Biochemist: What stands out on this target, a PIN domain nuclease from bacteria, is an arginine on an exposed loop, which the starting antibody meets with an acid. Here are the sequences.

Target: MIAIDTNVVVRFLTRDDERQYAKAFQMIRNAPRIFLSDTVILETEWVLRHAYGFSSKEIHSAMTALFGLENIVLRDARALSAALAWYMAGSDFADALHLALCAHCQELFTFDKAFFRHIGTKSKCPVRLL

Starting antibody, heavy (HC) then light (LC) variable domain: VH: EVQLQESGPSLVKPSQTLSLTCSVTGDPFSFLKWSWIRKFPGNKLEYMGYILHSTSTEYHPSLKSRISITRDTSKNQYYLQLNSVTTEDTATYYCARDFPDYWGQGTSVTVSS VL: DIVLTQSPATLSVTPGDSVSLSCRASQSIDNLLHWYQQKSHESPRLLIKYTKDRDSGIPSRFSGSGSGTDFTLSINSVETEDFGMYFCQQADSEHYTFGGGTKLEIK

Co-folded model of the target and the binder:
Amino acid sequence: MIAIDTNVVVRFLTRDDERQYAKAFQMIRNAPRIFLSDTVILETEWVLRHAYGFSSKEIHSAMTALFGLENIVLRDARALSAALAWYMAGSDFADALHLALCAHCQELFTFDKAFFRHIGTKSKCPVRLL
Amino acid sequence: EVQLQESGPSLVKPSQTLSLTCSVTGDPFSFLKWSWIRKFPGNKLEYMGYILHSTSTEYHPSLKSRISITRDTSKNQYYLQLNSVTTEDTATYYCARDFPDYWGQGTSVTVSS
Amino acid sequence: DIVLTQSPATLSVTPGDSVSLSCRASQSIDNLLHWYQQKSHESPRLLIKYTKDRDSGIPSRFSGSGSGTDFTLSINSVETEDFGMYFCQQADSEHYTFGGGTKLEIK
Repeated sequence: MIAIDTNVVVRFLTRDDERQYAKAFQMIRNAPRIFLSDTVILETEWVLRHAYGFSSKEIHSAMTALFGLENIVLRDARALSAALAWYMAGSDFADALHLALCAHCQELFTFDKAFFRHIGTKSKCPVRLL
Repeated sequence: EVQLQESGPSLVKPSQTLSLTCSVTGDPFSFLKWSWIRKFPGNKLEYMGYILHSTSTEYHPSLKSRISITRDTSKNQYYLQLNSVTTEDTATYYCARDFPDYWGQGTSVTVSS
Repeated sequence: DIVLTQSPATLSVTPGDSVSLSCRASQSIDNLLHWYQQKSHESPRLLIKYTKDRDSGIPSRFSGSGSGTDFTLSINSVETEDFGMYFCQQADSEHYTFGGGTKLEIK
């Protein structure tokens, strides 16, 4: 099993460098198992939003398609699925992913009112305002 | 299933501007490369240019002075504008995605007085 | 511009024959070459990307090989649905170019 970092994922998704895309495409097609870490997933959303100006709908579609490939291995696919659902519903992706990875915790405390309003009653780990 | 459909005039007079629309259905994801390609009489293909989601464009050098490719992601459409057309621009125009791996049906455009 | 020269211009064969179509680039394009098929009254269809990677749904009788400046599309045991035009396209420069095409026709 191999791992790829954020810049390989971004080249594969955006195709803004044809030679690097060719290498990424062939690696993703040929490798039997490719691991994407939670930190790579988090950074990928940030890069696509800030550097490329993609909407959350477009980023959700791209990440859902990528993670649906049979040879992509995630640390916790259920957590990622929950995070993507909250993201599509309007939550910040970092907040959504952080919360999804805290499902074993009693509570997640935050100062962020918007995070609390988007999630509060919909999670196994309740979000609380401080 | 991804589908692309060209629309626009089939007849344009010399010196006018050719404007074509590509409508994309079946897949709203638009991270990929979006292209215009034309086929001349005699089966010669020309890659006219493309637009990326970042709005970066690349154009065939012979067309740079008169071509524009733009897009509207809210409508899932992208557009070709070709200024100052001549009879040499008579061709079938295709919109296409990515490699291209998906092609529209093509629209025949005749430039004639 | 990168010029792609396809040969032969026309190739006449009987179904069941195996054939090779040539595409030569005016400069090295590494493996950045794609192959397309176009039948009469149809849009082009991607066959092979990056020299040898078959697109989804393309039969295994199609294969690509080569690198640098010399590229080959091979069709093992040509079927009746394979007749038509074949184009190569380079994706190495800032603007892409197509070859002039090879017509595959029934003998």

Counting straight along each chain, that arginine is target Arg15, and HC Asp98 forms a salt bridge with it. HC Phe31 covers target Phe54 and Ala62, while the light chain lies over Arg19, Ala22, Phe25 and Arg29. How far can we trust what follows?

Structural biologist: As far as a structure prediction model's reasonable guesses go. Poses and effects on binding alike are computed, and none has been measured.

Biochemist: The first round is HC F99Y, in CDR-H3. The parent's Phe99 packs against target Arg15 and Phe25. What does a hydroxyl on that ring do?

Structural biologist: Predicted affinity falls, so the parent stays. The model can't settle on a placement for Tyr99, which leaves no new contacts to read. I'd infer that the extra polar group sits less comfortably near Phe25 than a plain ring.

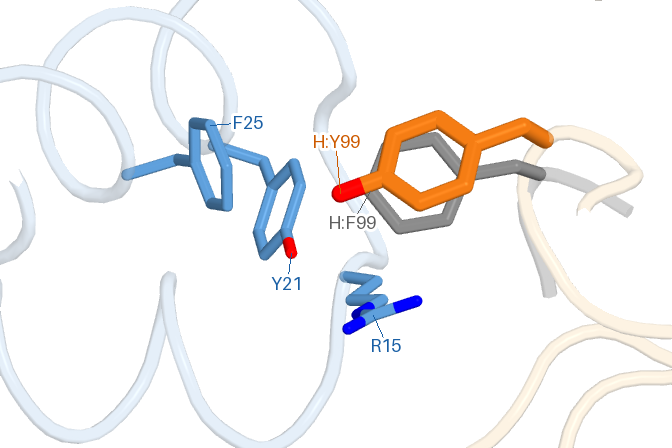
Close-up of HC F99Y near target Arg15, Tyr21 and Phe25, with the old side chain gray, the new one orange and the target's residues blue. Dashes in these pictures mark polar contacts in a single prediction; the text counts only contacts that most of the models share.

Biochemist: The next round joins HC D98N with three light-chain edits, D30M, L32V and R54L. HC Asp98 holds its salt bridge to Arg15, and LC Asp30 has one to Arg19. LC Leu32 packs on Arg19 too, while LC Arg54 only grazes Arg29. What happens?

Structural biologist: With all four in place, predicted affinity falls and the parent is kept. None of the new side chains gets a trustworthy position. Methionine at LC 30 has no charge to offer Arg19, which may be part of the cost, but the round can't divide the blame.

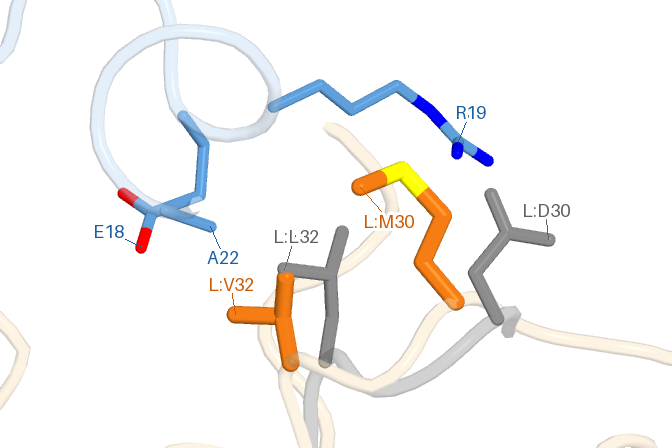
Close-up of LC L32V and D30M, laid onto the parent's pose, near target Glu18, Arg19 and Ala22.

Biochemist: Now HC F31Y and D98Y, with LC Y96M. Phe31, in CDR-H1, packs on target Leu13, Leu48, Phe54, Glu58 and Ala62. Asp98 still pairs with Arg15, and LC Tyr96, in CDR-L3, hydrogen-bonds to Glu18. Does the trio help?

Structural biologist: No, predicted affinity falls a long way, and the parent is unchanged. Again the model is unsure where the new residues go. Methionine lacks tyrosine's hydroxyl, so losing the bond to Glu18 is one plausible contribution among three edits.

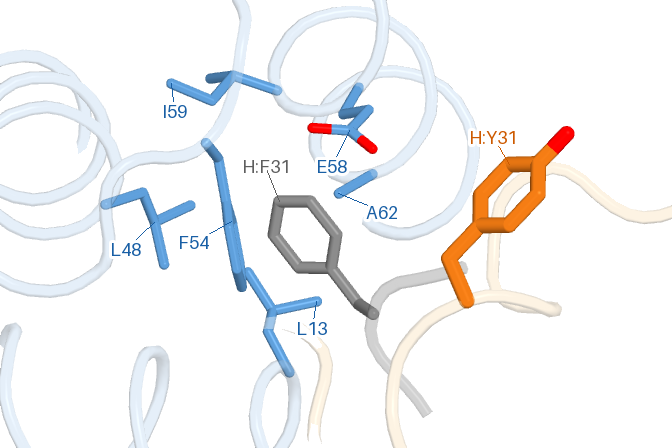
Close-up of HC F31Y, laid onto the parent's pose, near target Leu13, Leu48, Phe54, Glu58, Ile59 and Ala62.

Biochemist: This round has HC S30G and L52F, plus LC D53Y and R54L. HC Ser30 has no steady contact, and HC Leu52, in CDR-H2, packs on target Asp16. LC Asp53, in CDR-L2, forms a salt bridge with Arg29, which LC Arg54 hardly meets. Where does that lead?

Structural biologist: Predicted affinity rises, and this design becomes the parent. HC Phe52 now packs on Thr14 and Phe54. LC Tyr53 lies against Phe25, Gln26 and Arg29 and hydrogen-bonds to Asn30. Gly30 stays clear of the target, and Leu54 still only brushes Arg29. Elsewhere HC Phe29 lets go of Ala62, and LC Asn31 loses its bond to Gln26. The two larger aromatic side chains probably cover more surface, though no edit is tested alone.

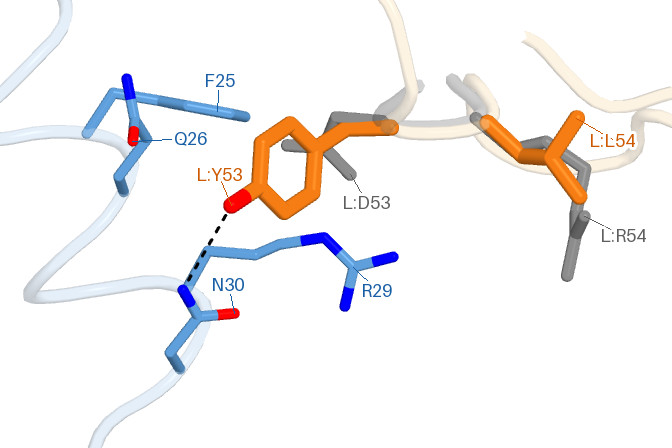
Close-up of LC D53Y and R54L near target Phe25, Gln26, Arg29 and Asn30.

Biochemist: From that parent come HC F52L and H53F, with LC A91T and D92Y. Phe52 packs on Thr14 and Phe54. Its neighbor His53 also packs on Phe54 and hydrogen-bonds to Glu58. In CDR-L3, LC Ala91 skims Glu18 and Asp92 forms a salt bridge with Arg19. What is the verdict?

Structural biologist: A large fall in predicted affinity, so the parent holds. The model offers no reliable view of the four new side chains. Phenylalanine can't make histidine's hydrogen bond to Glu58, which may account for some of the loss.

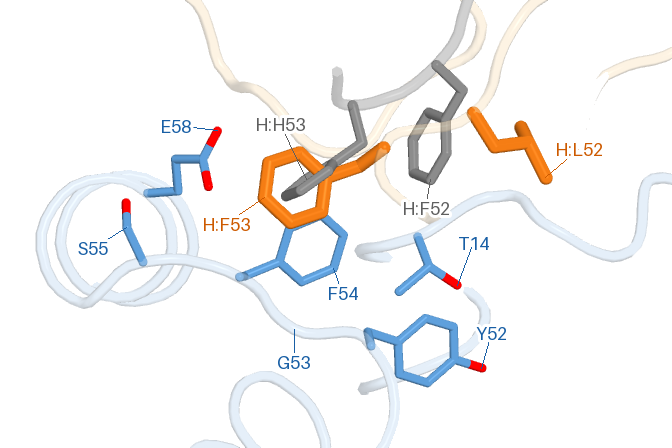
Close-up of HC H53F and F52L near target Thr14, Tyr52, Gly53, Phe54, Ser55 and Glu58.

Biochemist: Next are HC F52V and LC L32D and Y50N. HC Phe52 still covers Thr14 and Phe54. LC Leu32 packs on Glu18, Arg19 and Ala22, and LC Tyr50 on Tyr21, Ala22 and Phe25. How do the smaller or more polar replacements fare?

Structural biologist: Predicted affinity falls sharply and the parent remains. Where the replacements sit is too uncertain to describe. Asparagine at LC 50 is small and polar, so it likely covers the greasy patch around Phe25 less well than tyrosine, but three edits share this result.

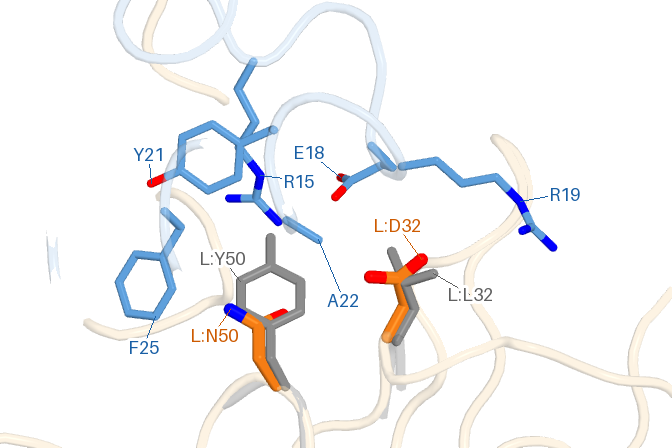
Close-up of LC Y50N and L32D, laid onto the parent's pose, near target Arg15, Glu18, Arg19, Tyr21, Ala22 and Phe25.

Biochemist: Now HC K33H, LC L54I and LC Y96F. HC Lys33, in CDR-H1, has a salt bridge with Glu18 and a hydrogen bond to the backbone of Arg15, despite that arginine's like charge. LC Leu54 just reaches Arg29. LC Tyr96 both packs on and hydrogen-bonds to Glu18. Can the target spare any of that?

Structural biologist: Predicted affinity falls, so the parent is retained. His33 keeps the bond to Arg15's backbone but loses the salt bridge. Phe96 still packs on Glu18 without the hydrogen bond, Ile54 is as marginal as Leu54, and LC Leu32 no longer packs on Glu18. The acid has lost two polar partners, which may explain the drop.

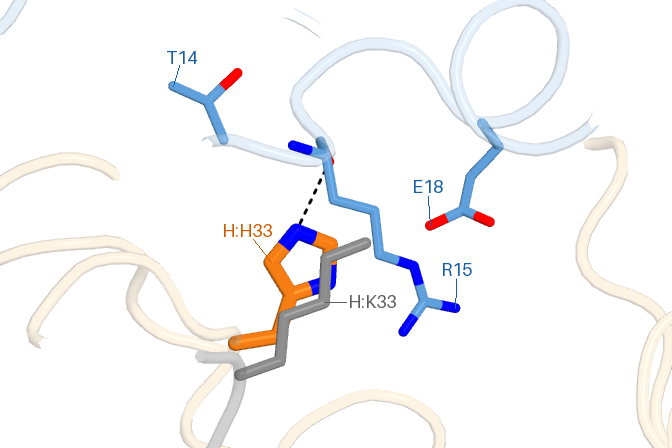
Close-up of HC K33H near target Thr14, Arg15 and Glu18.

Biochemist: A single edit this time, LC A91S. Ala91 has only a marginal contact with Glu18. Does one hydroxyl matter?

Structural biologist: Predicted affinity rises, and since nothing else changes, the gain belongs to this edit. The design is the new parent. Ser91 lies at the edge of both Arg15 and Glu18. A small polar group plausibly suits such charged surroundings better than a methyl.

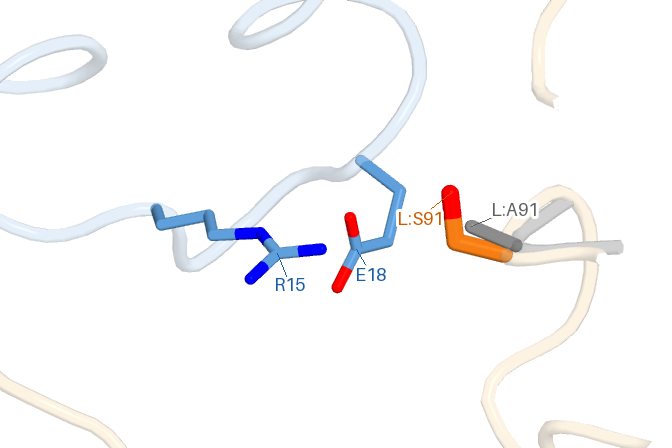
Close-up of LC A91S near target Arg15 and Glu18.

Biochemist: HC S54K and LC D92Y come together now. HC Ser54, in CDR-H2, has no steady contact, while LC Asp92 keeps its salt bridge to Arg19. What do a new positive charge and a new ring bring?

Structural biologist: Predicted affinity falls heavily; the parent stands. Lys54 merely approaches Gly53. Tyr92 packs on Arg19, and LC Asn31 regains a hydrogen bond to Gln26, but LC Asp30 loses its salt bridge to Arg19. These contacts don't really explain so large a drop, nor show which edit causes it.

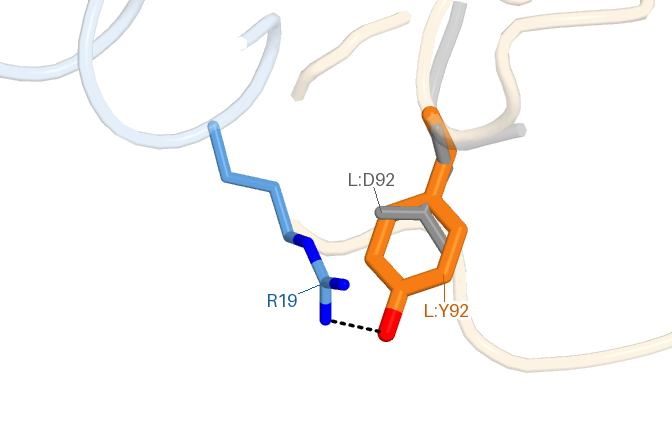
Close-up of LC D92Y near target Arg19.

Biochemist: HC S54K again, now with HC D98A. Ser54 is still without a steady partner. Asp98 meets Arg15 twice, through its salt bridge and a hydrogen bond from its own backbone. What does this pair do?

Structural biologist: Another large fall in predicted affinity, and no new parent. The model doesn't commit to a position for either residue. Alanine has no charge to pair with Arg15, a possible reason, but S54K could equally be at fault.

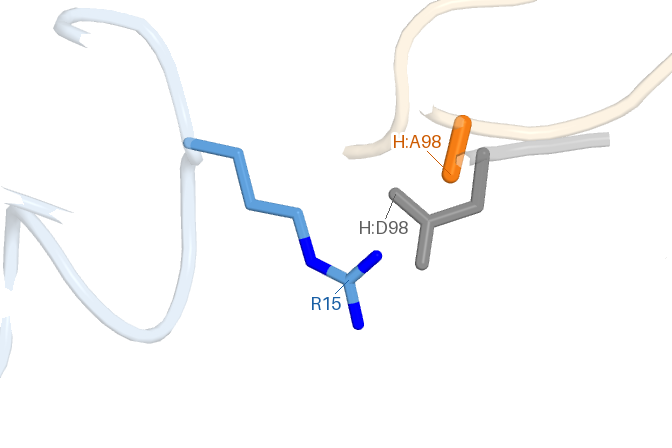
Close-up of HC D98A near target Arg15.

Biochemist: This round combines HC W34R with LC N31I and D92Y. HC Trp34 makes no steady target contact. LC Asn31, in CDR-L1, is at the fringe of Gln26, and LC Asp92 has its salt bridge to Arg19. How does the set score?

Structural biologist: Predicted affinity rises, giving a new parent. Ile31 now packs on Gln26, and Tyr92 packs on Arg19 while its backbone hydrogen-bonds there. Arg34 still touches nothing. On the heavy chain, Phe29 gains Ala62 and Ala65, and Leu32 gains Arg15. Phe31 leaves Leu13 and Leu48, and Lys33 loses its bond to Arg15's backbone. An aromatic ring can pack on arginine without a charge of its own, which may help here, but the credit is shared.

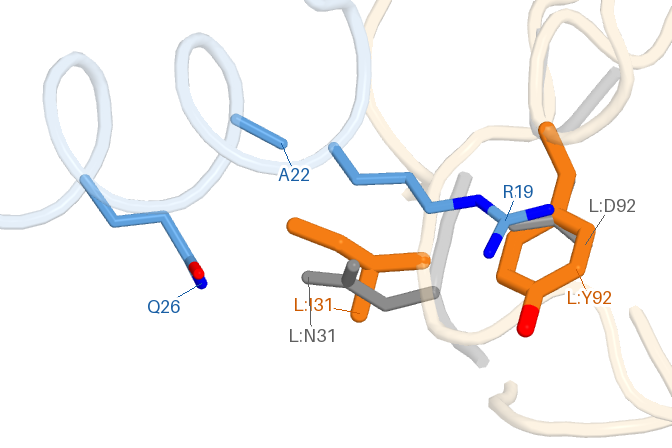
Close-up of LC D92Y and N31I near target Arg19, Ala22 and Gln26.

Biochemist: Two aromatic positions change next, HC F31S and LC Y50Q. Phe31 packs on Thr14, Phe54, Glu58 and Ala62. Tyr50 packs on Tyr21, Ala22 and Phe25 and hydrogen-bonds to Glu18. Are those rings needed?

Structural biologist: Apparently at least one is, because predicted affinity falls a great deal and the parent stays. Neither new side chain is placed with confidence. Serine and glutamine are both polar and lack a ring, so they probably cover these hydrophobic surfaces poorly.

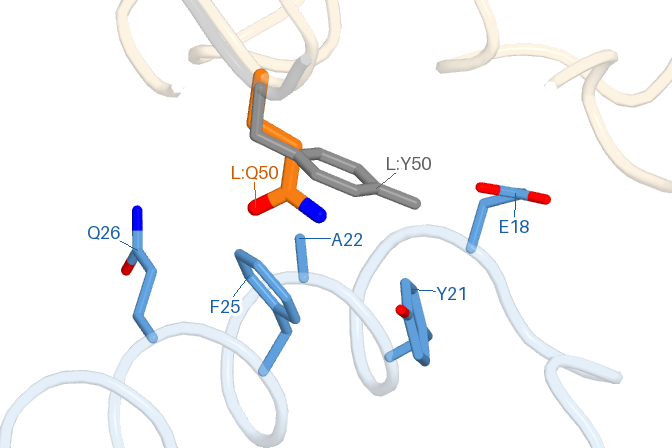
Close-up of LC Y50Q near target Glu18, Tyr21, Ala22, Phe25 and Gln26.

Biochemist: Four edits now: HC K33L, D98N and F99A, with LC Y92W. Lys33 packs on Asp16 and forms a salt bridge with Glu18. Asp98 does the same with Arg15, though it sits near Glu18's like charge. Phe99 scarcely meets Glu18, and LC Tyr92 packs on Arg19 with a backbone hydrogen bond. What comes of it?

Structural biologist: Predicted affinity drops steeply, leaving the parent as it was. No dependable contacts emerge for the new residues. Leucine can't pair with Glu18 as lysine does, which may contribute, but the four effects can't be separated.

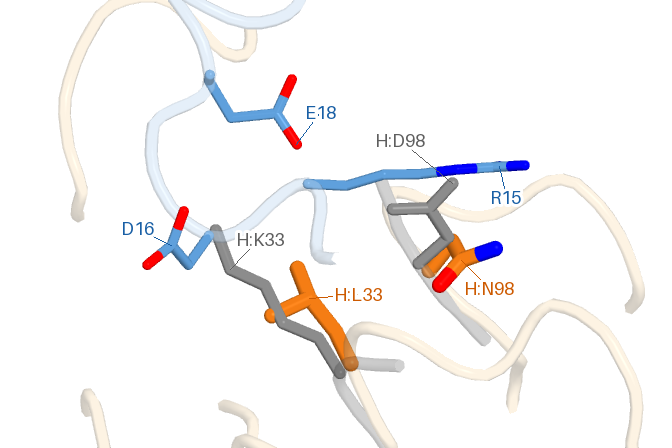
Close-up of HC K33L and D98N, laid onto the parent's pose, near target Arg15, Asp16 and Glu18.

Biochemist: HC D98S and F99L change the same stretch of CDR-H3. Asp98 has its salt bridge to Arg15 and the nearby like charge of Glu18; Phe99 is only at the margin of Glu18. What does the model say?

Structural biologist: Predicted affinity rises, and this design becomes the parent. Ser98 barely reaches Arg15, and Leu99 is as peripheral as Phe99. HC Lys33 loses its salt bridge to Glu18, and LC Tyr96 its hydrogen bond there. The contacts listed don't explain the gain, and the two edits aren't separated.

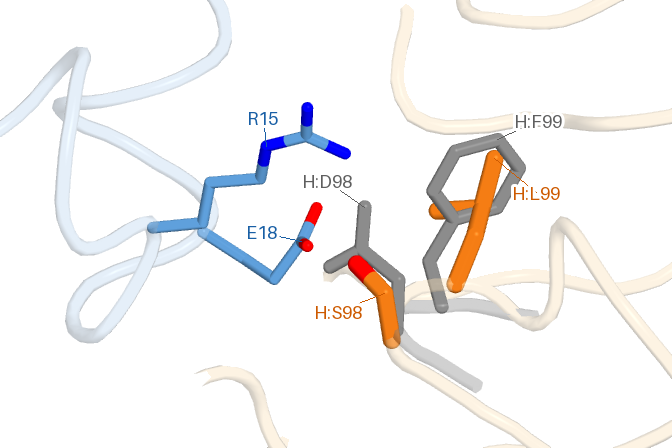
Close-up of HC D98S and F99L near target Arg15 and Glu18.

Biochemist: So which design ends up on top?

Structural biologist: This last one is the overall best, with a large predicted rise over the start and a confidently modelled interface.

Final antibody, HC then LC: VH: EVQLQESGPSLVKPSQTLSLTCSVTGDPFGFLKRSWIRKFPGNKLEYMGYIFHSTSTEYHPSLKSRISITRDTSKNQYYLQLNSVTTEDTATYYCARSLPDYWGQGTSVTVSS VL: DIVLTQSPATLSVTPGDSVSLSCRASQSIDILLHWYQQKSHESPRLLIKYTKYLDSGIPSRFSGSGSGTDFTLSINSVETEDFGMYFCQQSYSEHYTFGGGTKLEIK

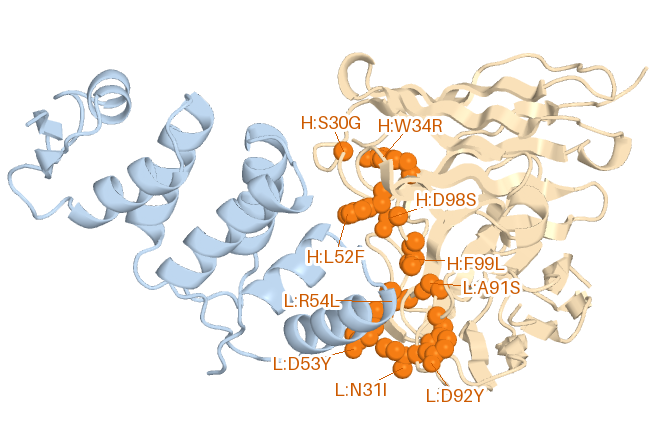
The whole final complex, with the target pale blue, the binder pale orange and the side chains that differ from the start as orange spheres.

Biochemist: What, then, does this target want from a binder?

Structural biologist: The predictions favor aromatic cover on both flanks. On the heavy chain, Phe31 packs on Thr14, Phe54, Glu58 and Ala62, and Phe52 on Thr14, Asp16 and Tyr52. Tyrosine or serine at 31, and leucine or valine at 52, appear only in combinations that fall. His53 is worth keeping, as it packs on Phe54 and bonds to Tyr52's backbone.

On the light chain, Tyr50 covers Tyr21, Ala22 and Phe25 and bonds to Glu18; asparagine and glutamine there both sit in losing sets. Leu32 also favors a hydrophobic side chain, and Tyr53 packs well over Phe25, Gln26 and Arg29. Small, polar Ser91 beside Glu18 is the clearest gain, because it was tested alone.

Biochemist: And the charged residues?

Structural biologist: Lys33 looks best left alone, since histidine and leucine both came with falls, though never by themselves. Arg15 doesn't seem to need an acid at HC 98: serine there, together with Leu99, is in the best design, where HC Asp101 forms the salt bridge instead. Asparagine, tyrosine and alanine at 98 all came in falling combinations. At 99, tyrosine alone lowers predicted affinity. LC Tyr92 suits Arg19 in the best design, but it also appears in two rounds that fall, so its value seems to depend on its neighbors. I'd be wary of lysine at HC 54, present in two large falls, though never isolated.